Q: The target is UPF0235 protein A3H95_01575, from bacteria.

Target sequence: MRDTGAGVELDVRVIPRARKTAAAGIRDATLVIRLAAPPVEGAANTALVTFLSEALGVPRRAVVVLSGERSRHKRVAVAGVTAALVRERLLL

Starting minibinder: QSYMTEEERRAFVTDLMAAIIRADREGLSDAEFRELLEEILRKYGHKESESTAERIVERILRQ

Predicted structure:
């Protein structure tokens, strides 16, 4: 997780087809997120953006998939948050 | 050079986030926000990284 001054960059691993969308801790410096979404690129990315927007209290536009749109391993930027806030909301 | 360095990539991402924050705070129109993002793309116009940066910007504009 990297603080950029205007927000945070996250390494995320998504696990689709979950019953409930939830953060599932850190594994190998990567935030694991279970998604209640099928393993289809658009559906998974929409579910991820929605979850992070709601969990971190930012508009959906503030959550940007930077790479890995077709991969379970994604890099995501979140504008207007600090690393401390991300840890508080998703990791503690 | 045709690739973004890691330093340039971080600066690009930081500029994108700052633009999003500004657009939200100032209530920029869709046209104003697009112009702001296009200005960022021009600043980082390395040929091979350009298509990746353009895809990111297009995704932001569609959200």
């Amino acid at each position: 997780m990297r603080d950029t001054g205007a927000g945070v960059e996250l390494d995320v691993r998504v696990i689709p087809r979950a019953r409930k969308t939830a953060a599932a801790g850190i594994r190998d410096a990567t935030l694991v997120i279970r998604l209640a979404a099928p393993p289809v690129e658009g559906a998974a990315n929409t579910a991820l953006v929605t979850f992070l927007s709601e969990a971190l209290g930012v508009p959906r536009r503030a959550v940007v998939v930077l790479s890995g749109e077709r991969s379970r391993h994604k890099r995501v930027a979140v504008a207007g948050v600090t690393a401390a806030l991300v840890r508080e909301r998703l990791l503690l | 050079q045709s690739y973004m360095t890691e330093e340039e990539r971080r600066a690009f991402v930081t500029d994108l986030m700052a633009a999003i924050i500004r657009a939200d705070r100032e209530g920029l129109s869709d046209a104003e926000f697009r112009e702001l993002l296009e200005e960022i793309l021009r600043k980082y116009g390395h040929k091979e990284s350009e298509s990746t940066a353009e895809r990111i910007v297009e995704r932001i504009l569609r959200q």

A: The structures and all effects on binding discussed here are computed predictions, not measurements.

Q: What does R10F/M17R/R55E do to the starting design?

A: It ranks far lower, and the start remains the working design. Met17, on the binder's first helix, originally lies against target Thr4, Ala6, Gly7, Ala77 and Ala79. A long, charged arginine plausibly suits this patch of small residues poorly. However, the variant has no reliable predicted placement, and binder positions 10 and 55, near target Arg2 and Glu69, change too.

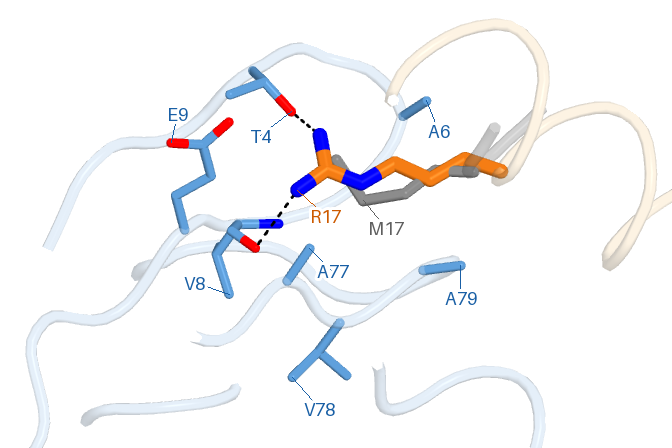
M17R amid target Thr4, Ala6, Ala77 and Ala79, with the old side chain gray, the new one orange and target residues blue. In every panel, a dashed line is a polar contact in that particular model; a bond that most other predictions lack is treated as absent in the text.

Q: How about A18L/I21E/F33W/Q63T?

A: That ranks lower and is set aside. Binder Leu18 gains contact with target Ala6, and Trp33 meets target Arg61 as the phenylalanine does. But Glu21 loses the isoleucine's contacts with target Ala6 and Ala79, while Thr63, at the binder's end, loses the glutamine's hydrogen bonds to the backbone of target Arg60 and Val63. The losses probably outweigh the gain.

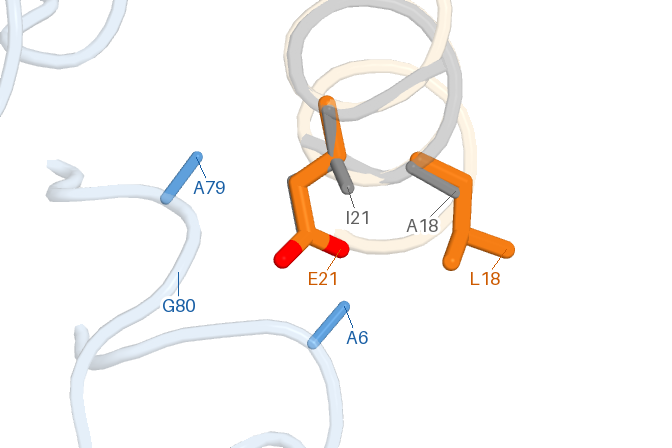
I21E and A18L beside target Ala6, Ala79 and Gly80.

Q: What comes of R10Q/T14L/M17Q/E54K?

A: This step ranks higher and becomes the working design. Binder Gln17 keeps most of the methionine's contacts and adds hydrogen bonds to target Thr4 and the backbone of Val8 and Val78. Its amide can both donate and accept, which suits exposed backbone groups on strands. Binder Leu14 covers target Gly5 and Ala6, in a loop the threonine only grazes, and Gln10 stays against target Arg2 without the arginine's like charge. Binder Lys54 makes no lasting contact. Any of the first-helix substitutions could contribute.

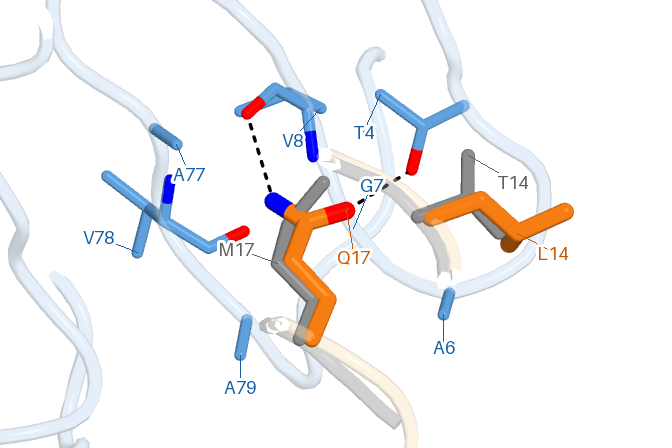
M17Q and T14L with target Thr4, Ala6, Val8 and Val78.

Q: And Q10D/A23Q/I60K on that background?

A: The result ranks far lower and is dropped. No dependable complex is predicted, even though aspartate might be expected to suit target Arg2. Ile60, on the binder's third helix, normally rests on target Val64, so putting a charge at that nonpolar contact is one possible cause.

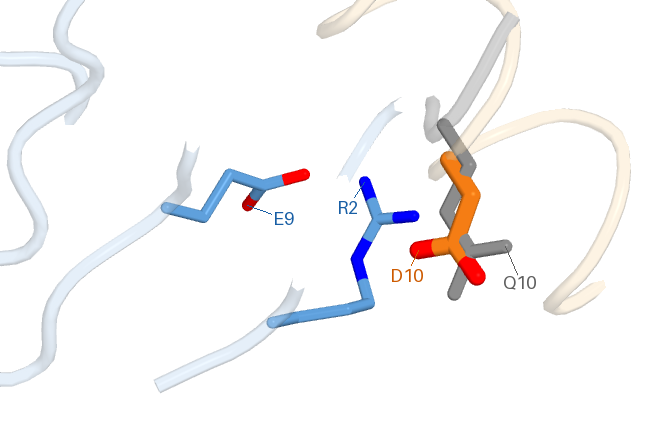
Q10D near target Arg2 and Glu9, with the variant overlaid on the earlier design's pose.

Q: Where does L14T/Q17H/A31E land?

A: Far lower than the working design, which stays. Binder His17 still hydrogen bonds to target Thr4 but lacks the bonds to the Val8 and Val78 backbone, suggesting that a rigid ring cannot stand in for the amide. Binder Thr14 gives up the leucine's cover of target Gly5 and Ala6, and Ile21 loses target Ala79. Glu31, on the binder's second helix, has no stable partner on the target.

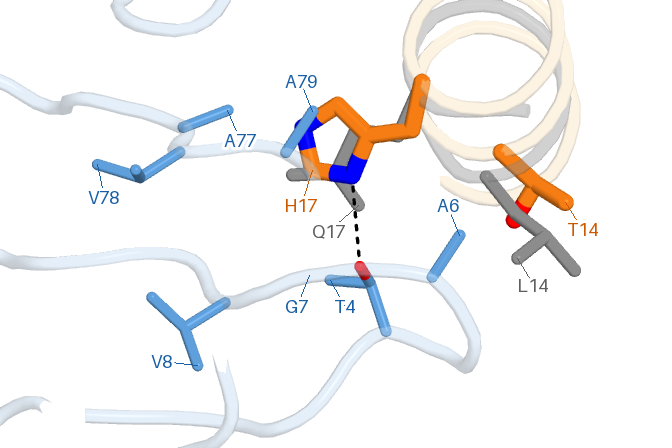
Q17H and L14T facing target Thr4, Ala6, Val8, Val78 and Ala79.

Q: What happens with Q10Y/L14Q/Q17I?

A: It also ranks far lower and is discarded. Binder Ile17 touches target Ala6, Gly7 and Ala79, but its side chain cannot hydrogen bond, and binder Gln14 merely brushes target Thr4. Binder Tyr10 reaches target Arg2 and Thr4, and binder Glu6 gains a salt bridge to that arginine, apparently without making up the difference.

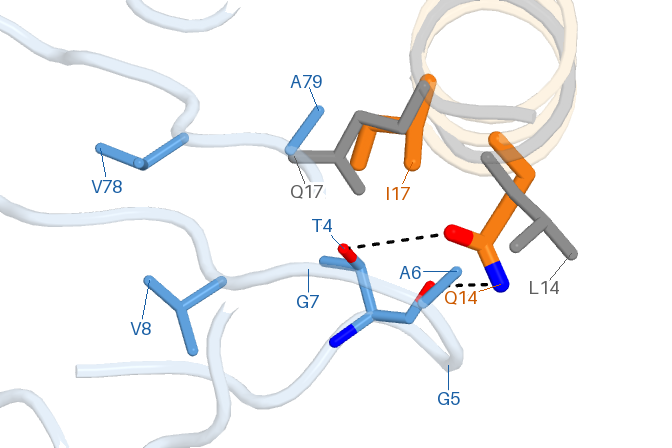
Q17I and L14Q alongside target Thr4 through Val8, Val78 and Ala79.

Q: How does A18K/D24H/T52K fare?

A: It ranks higher, and all three substitutions are carried forward. On the binder's first helix, Asp24 forms a salt bridge with target Arg61, whereas His24 leans on target Pro59. Target Arg61 now pairs with binder Asp30 and hydrogen bonds to the backbone of binder Ile60 and Leu61. This rearrangement may explain the gain, since the free carbonyls at a helix's end suit a positive side chain. The new lysines only skim the target, Lys18 at Ala6 and Lys52 at Leu66 and Ser67, though their share cannot be separated.

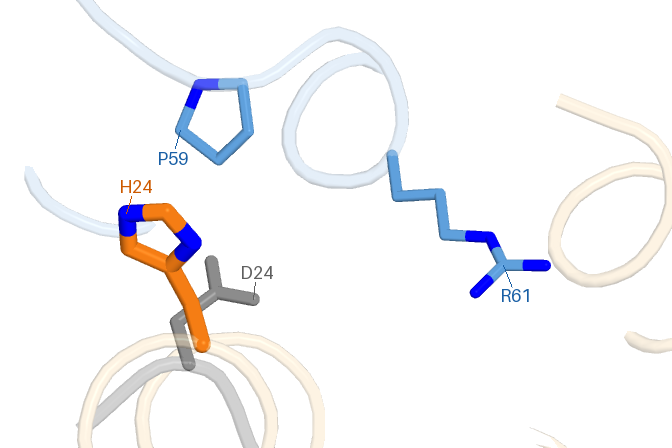
D24H next to target Pro59 and Arg61.

Q: What is the effect of M4L/L41V/A53M?

A: The variant ranks higher and takes over as the working design. These positions lie in the binder's opening loop, second helix and third helix, and none has a persistent target contact before or after. Binder Phe33 also stops touching target Arg61. The contacts do not explain the improvement.

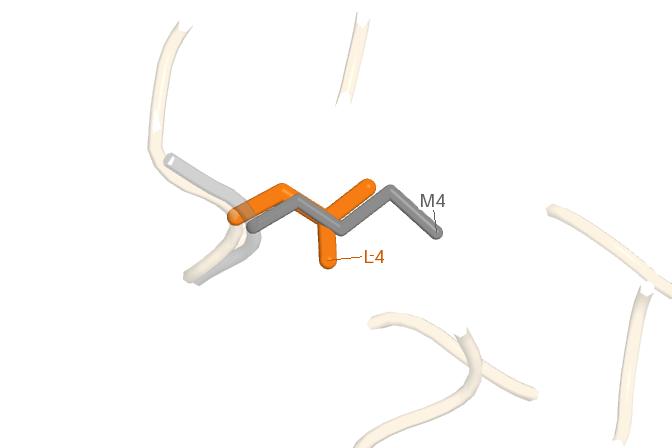
M4L on the binder, with no target residue close enough to draw.

Q: And Q1S/E39A/R62S?

A: Its rank is essentially unchanged, so the working design is retained. These substitutions shorten polar side chains at the binder's first residue and in its second and third helices. Neither the old nor the new residues engage the target steadily, which fits the outcome.

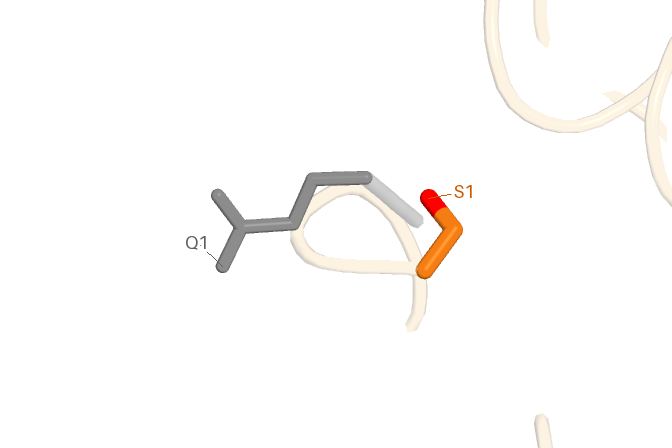
Q1S, with the old binder overlaid on the new pose and no target residue within drawing range.

Q: What about L36A/E50L/R62S?

A: This one ranks about level too and is not adopted. Binder position 36, in the second helix, and positions 50 and 62, in the third, hold no regular contact with the target in either version. The predictions seem to tolerate these changes in size and charge.

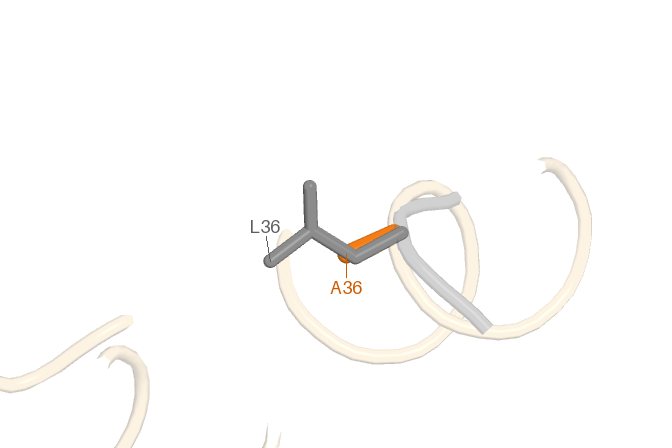
L36A on the binder, too far from the target for any of its residues to appear.

Q: How does Q17R/I21T/I60E compare?

A: It ranks far lower and is rejected, with no trustworthy binding arrangement predicted. The binder gives up Gln17, which bonds to the target backbone, Ile21, which covers target Ala6, Ala79 and Gly80, and Ile60, which meets target Arg61 and Val64. Charged or smaller polar replacements plausibly fit these sites badly, but no single one can be blamed.

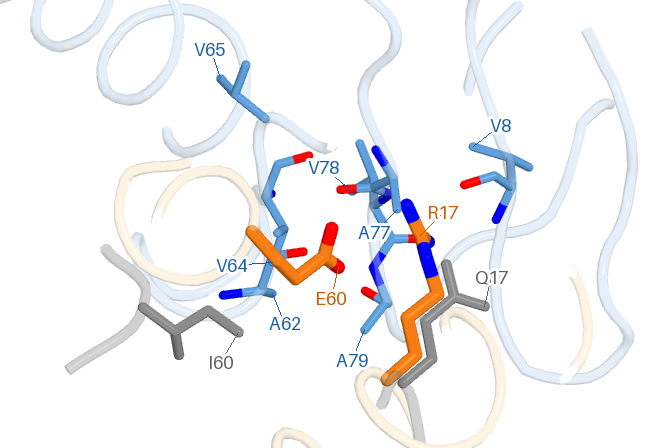
Q17R and I60E superimposed on the earlier design's pose, near target Val8, Val64 and Val78.

Q: What follows from I21W/D30K/Q63M?

A: A far lower rank, leaving the working design in place. Binder Trp21 reaches target Val58 and Pro59 but leaves Ala6. Reversing the charge at binder position 30 removes the salt bridge to target Arg61, which also loses its bonds to the backbone of binder Ile60 and Leu61. Binder Met63 lacks the glutamine's hydrogen bonds to target Arg60 and Val63. Losing this polar network probably costs more than the tryptophan adds.

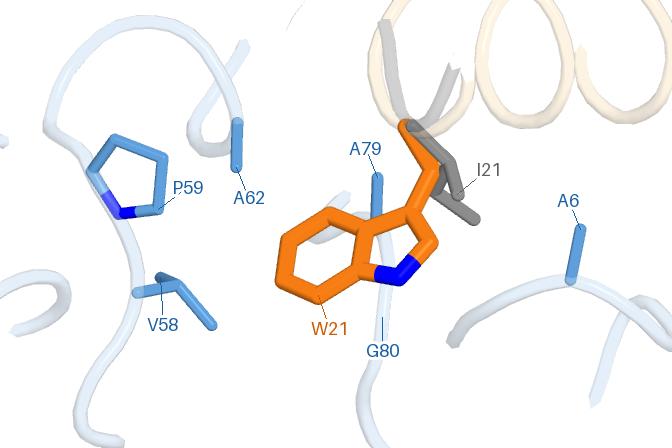
I21W among target Ala6, Val58, Pro59, Ala79 and Gly80.

Q: Where does R9E/Q17R/H24Q rank?

A: Far lower, and it is not kept. Its position on the target is too uncertain to read new contacts. In the working design, binder Arg9 forms a salt bridge with target Glu9, so glutamate could bring repulsion there, despite the nearby target Arg2 and Arg75. Binder His24, which sits on target Pro59, is also replaced. Arginine at binder position 17 again accompanies a large drop, though always in company with other substitutions.

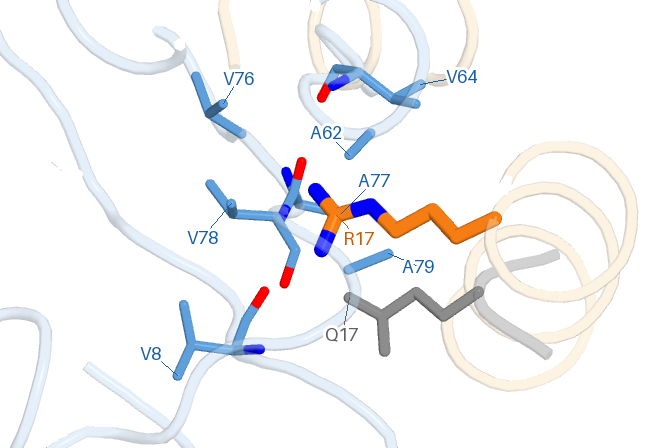
Q17R placed on the earlier design's pose, by target Val8, Ala77, Val78 and Ala79.

Q: What does Q10R/I20K/D30E/R55A give?

A: This step ranks far lower and is abandoned, as no convincing complex emerges. Binder Ile20 normally nestles against target Ala62 and Ala79, where a lysine's charge would probably be poorly accommodated. Binder Arg10 may also restore repulsion with target Arg2, and the longer Glu30 could disturb the pairing with target Arg61.

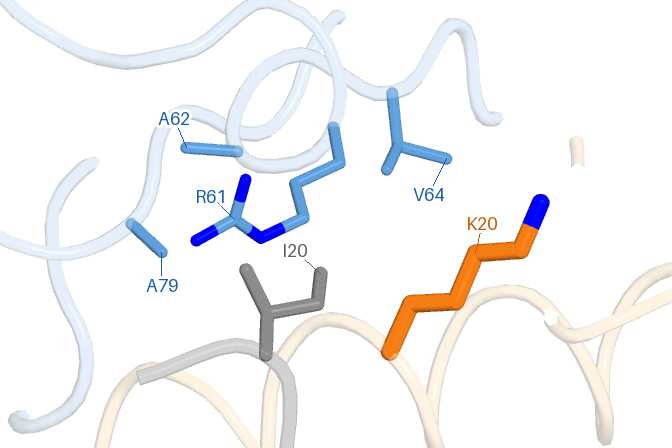
I20K opposite target Arg61, Ala62, Val64 and Ala79.

Q: And I21R/R59W/L61Y?

A: The working design stays, because this ranks far lower. The variant cannot be placed with confidence, so only the old contacts offer clues. Binder Arg59 hydrogen bonds to the backbone of target Val65 and forms a salt bridge with Glu69, a charge pairing tryptophan cannot supply. Binder Arg21 would bring charge to a nonpolar patch, and Tyr61 adds bulk where the binder's backbone meets target Arg61.

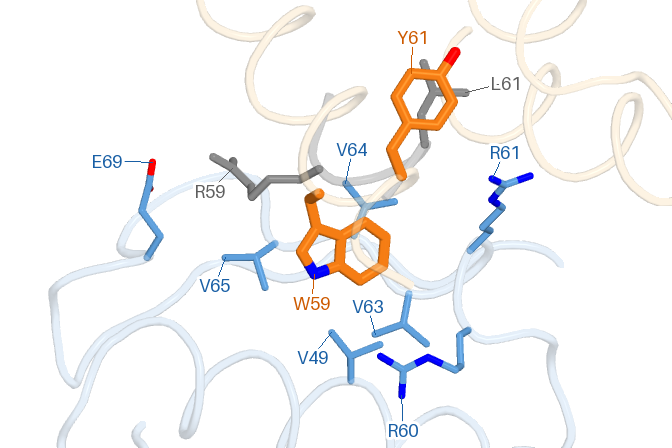
R59W and L61Y overlaid on the earlier design's pose, with target Arg61, Val64, Val65 and Glu69.

Q: How does L14I/L16I/Q63Y turn out?

A: It ranks lower and is passed over. Binder Tyr63 preserves contact with target Val49, Arg60 and Arg61, but not the glutamine's hydrogen bonds to the backbone. Binder Ile14 meets target Thr4 in place of Gly5 and Ala6, and Ile16 loses a faint touch on target Leu66. Other first-helix contacts lapse, including binder Ile21 with target Ala79, so side-chain branching may matter along with the missing bonds.

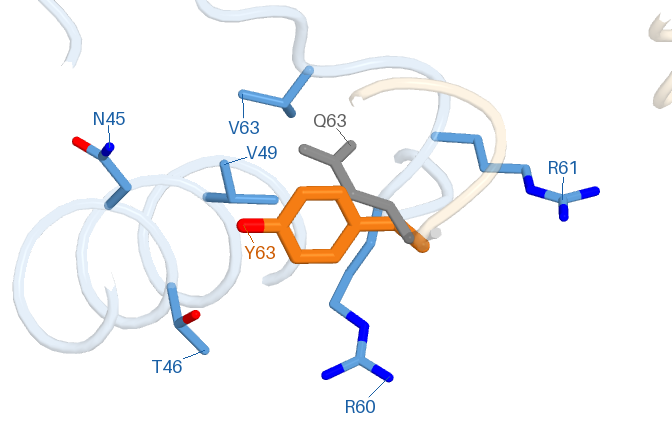
Q63Y near target Val49, Arg60, Arg61 and Val63.

Q: What about L14Q/K52E/L61A?

A: That variant ranks lower and is not taken up. Binder Gln14 hydrogen bonds to the backbone of target Thr4 but forfeits the leucine's fit over Gly5 and Ala6, possibly a poor trade. Binder Ala61 keeps its backbone bond to target Arg61, although binder Ile60 no longer presses against that arginine. Binder Glu52 hardly reaches target Leu66.

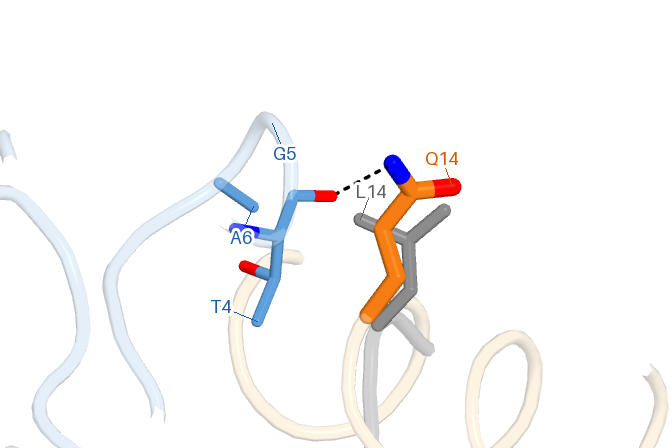
L14Q beside target Thr4, Gly5 and Ala6.

Q: Which design is best overall?

A: The one combining R10Q/T14L/M17Q/E54K, A18K/D24H/T52K and M4L/L41V/A53M. It ranks far higher than the start, and its interface is predicted with confidence.

Final sequence: QSYLTEEERQAFVLDLQKAIIRAHREGLSDAEFRELLEEIVRKYGHKESESKMKRIVERILRQ

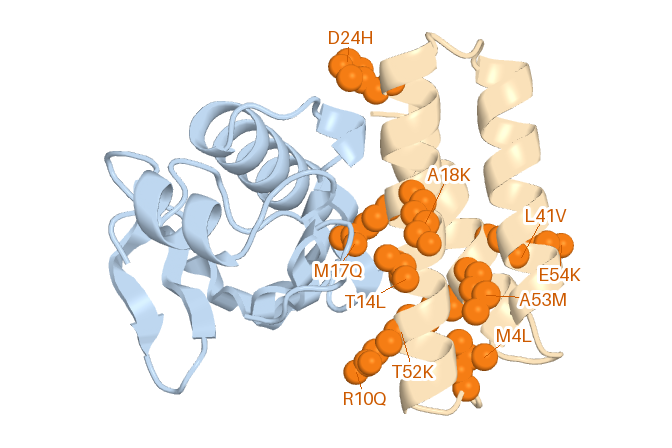
The whole final complex, with the target pale blue, the binder pale orange and side chains that differ from the start as orange spheres.

Q: What does this target want from a binder?

A: The predictions favor a first helix that combines nonpolar contact with a well-placed amide. Binder Gln17 bonds to target Thr4 and the backbone of Val8 and Val78, while binder Leu14, Ile20 and Ile21 cover the surrounding target alanines and glycines. Binder Val13 meets target Leu66, Arg9 pairs with target Glu9, and a neutral Gln10 sits by target Arg2.

They also favor holding target Arg61 between binder Asp30 and the backbone of binder Ile60 and Leu61, with His24 nearby on target Pro59. Toward the binder's end, nonpolar Ile56 and Ile60 rest on target Leu66 and Val64, Arg59 pairs with target Glu69, and Gln63 bonds to the backbone of target Arg60 and Val63.

Designs rank lower when they put charge at binder positions 17, 20, 21 or 60, reverse it at 9 or 30, or replace Leu14, Gln17 or Gln63. Because every step changes several residues together, these preferences are inferred from combinations, and they are best supported at positions where the pattern recurs.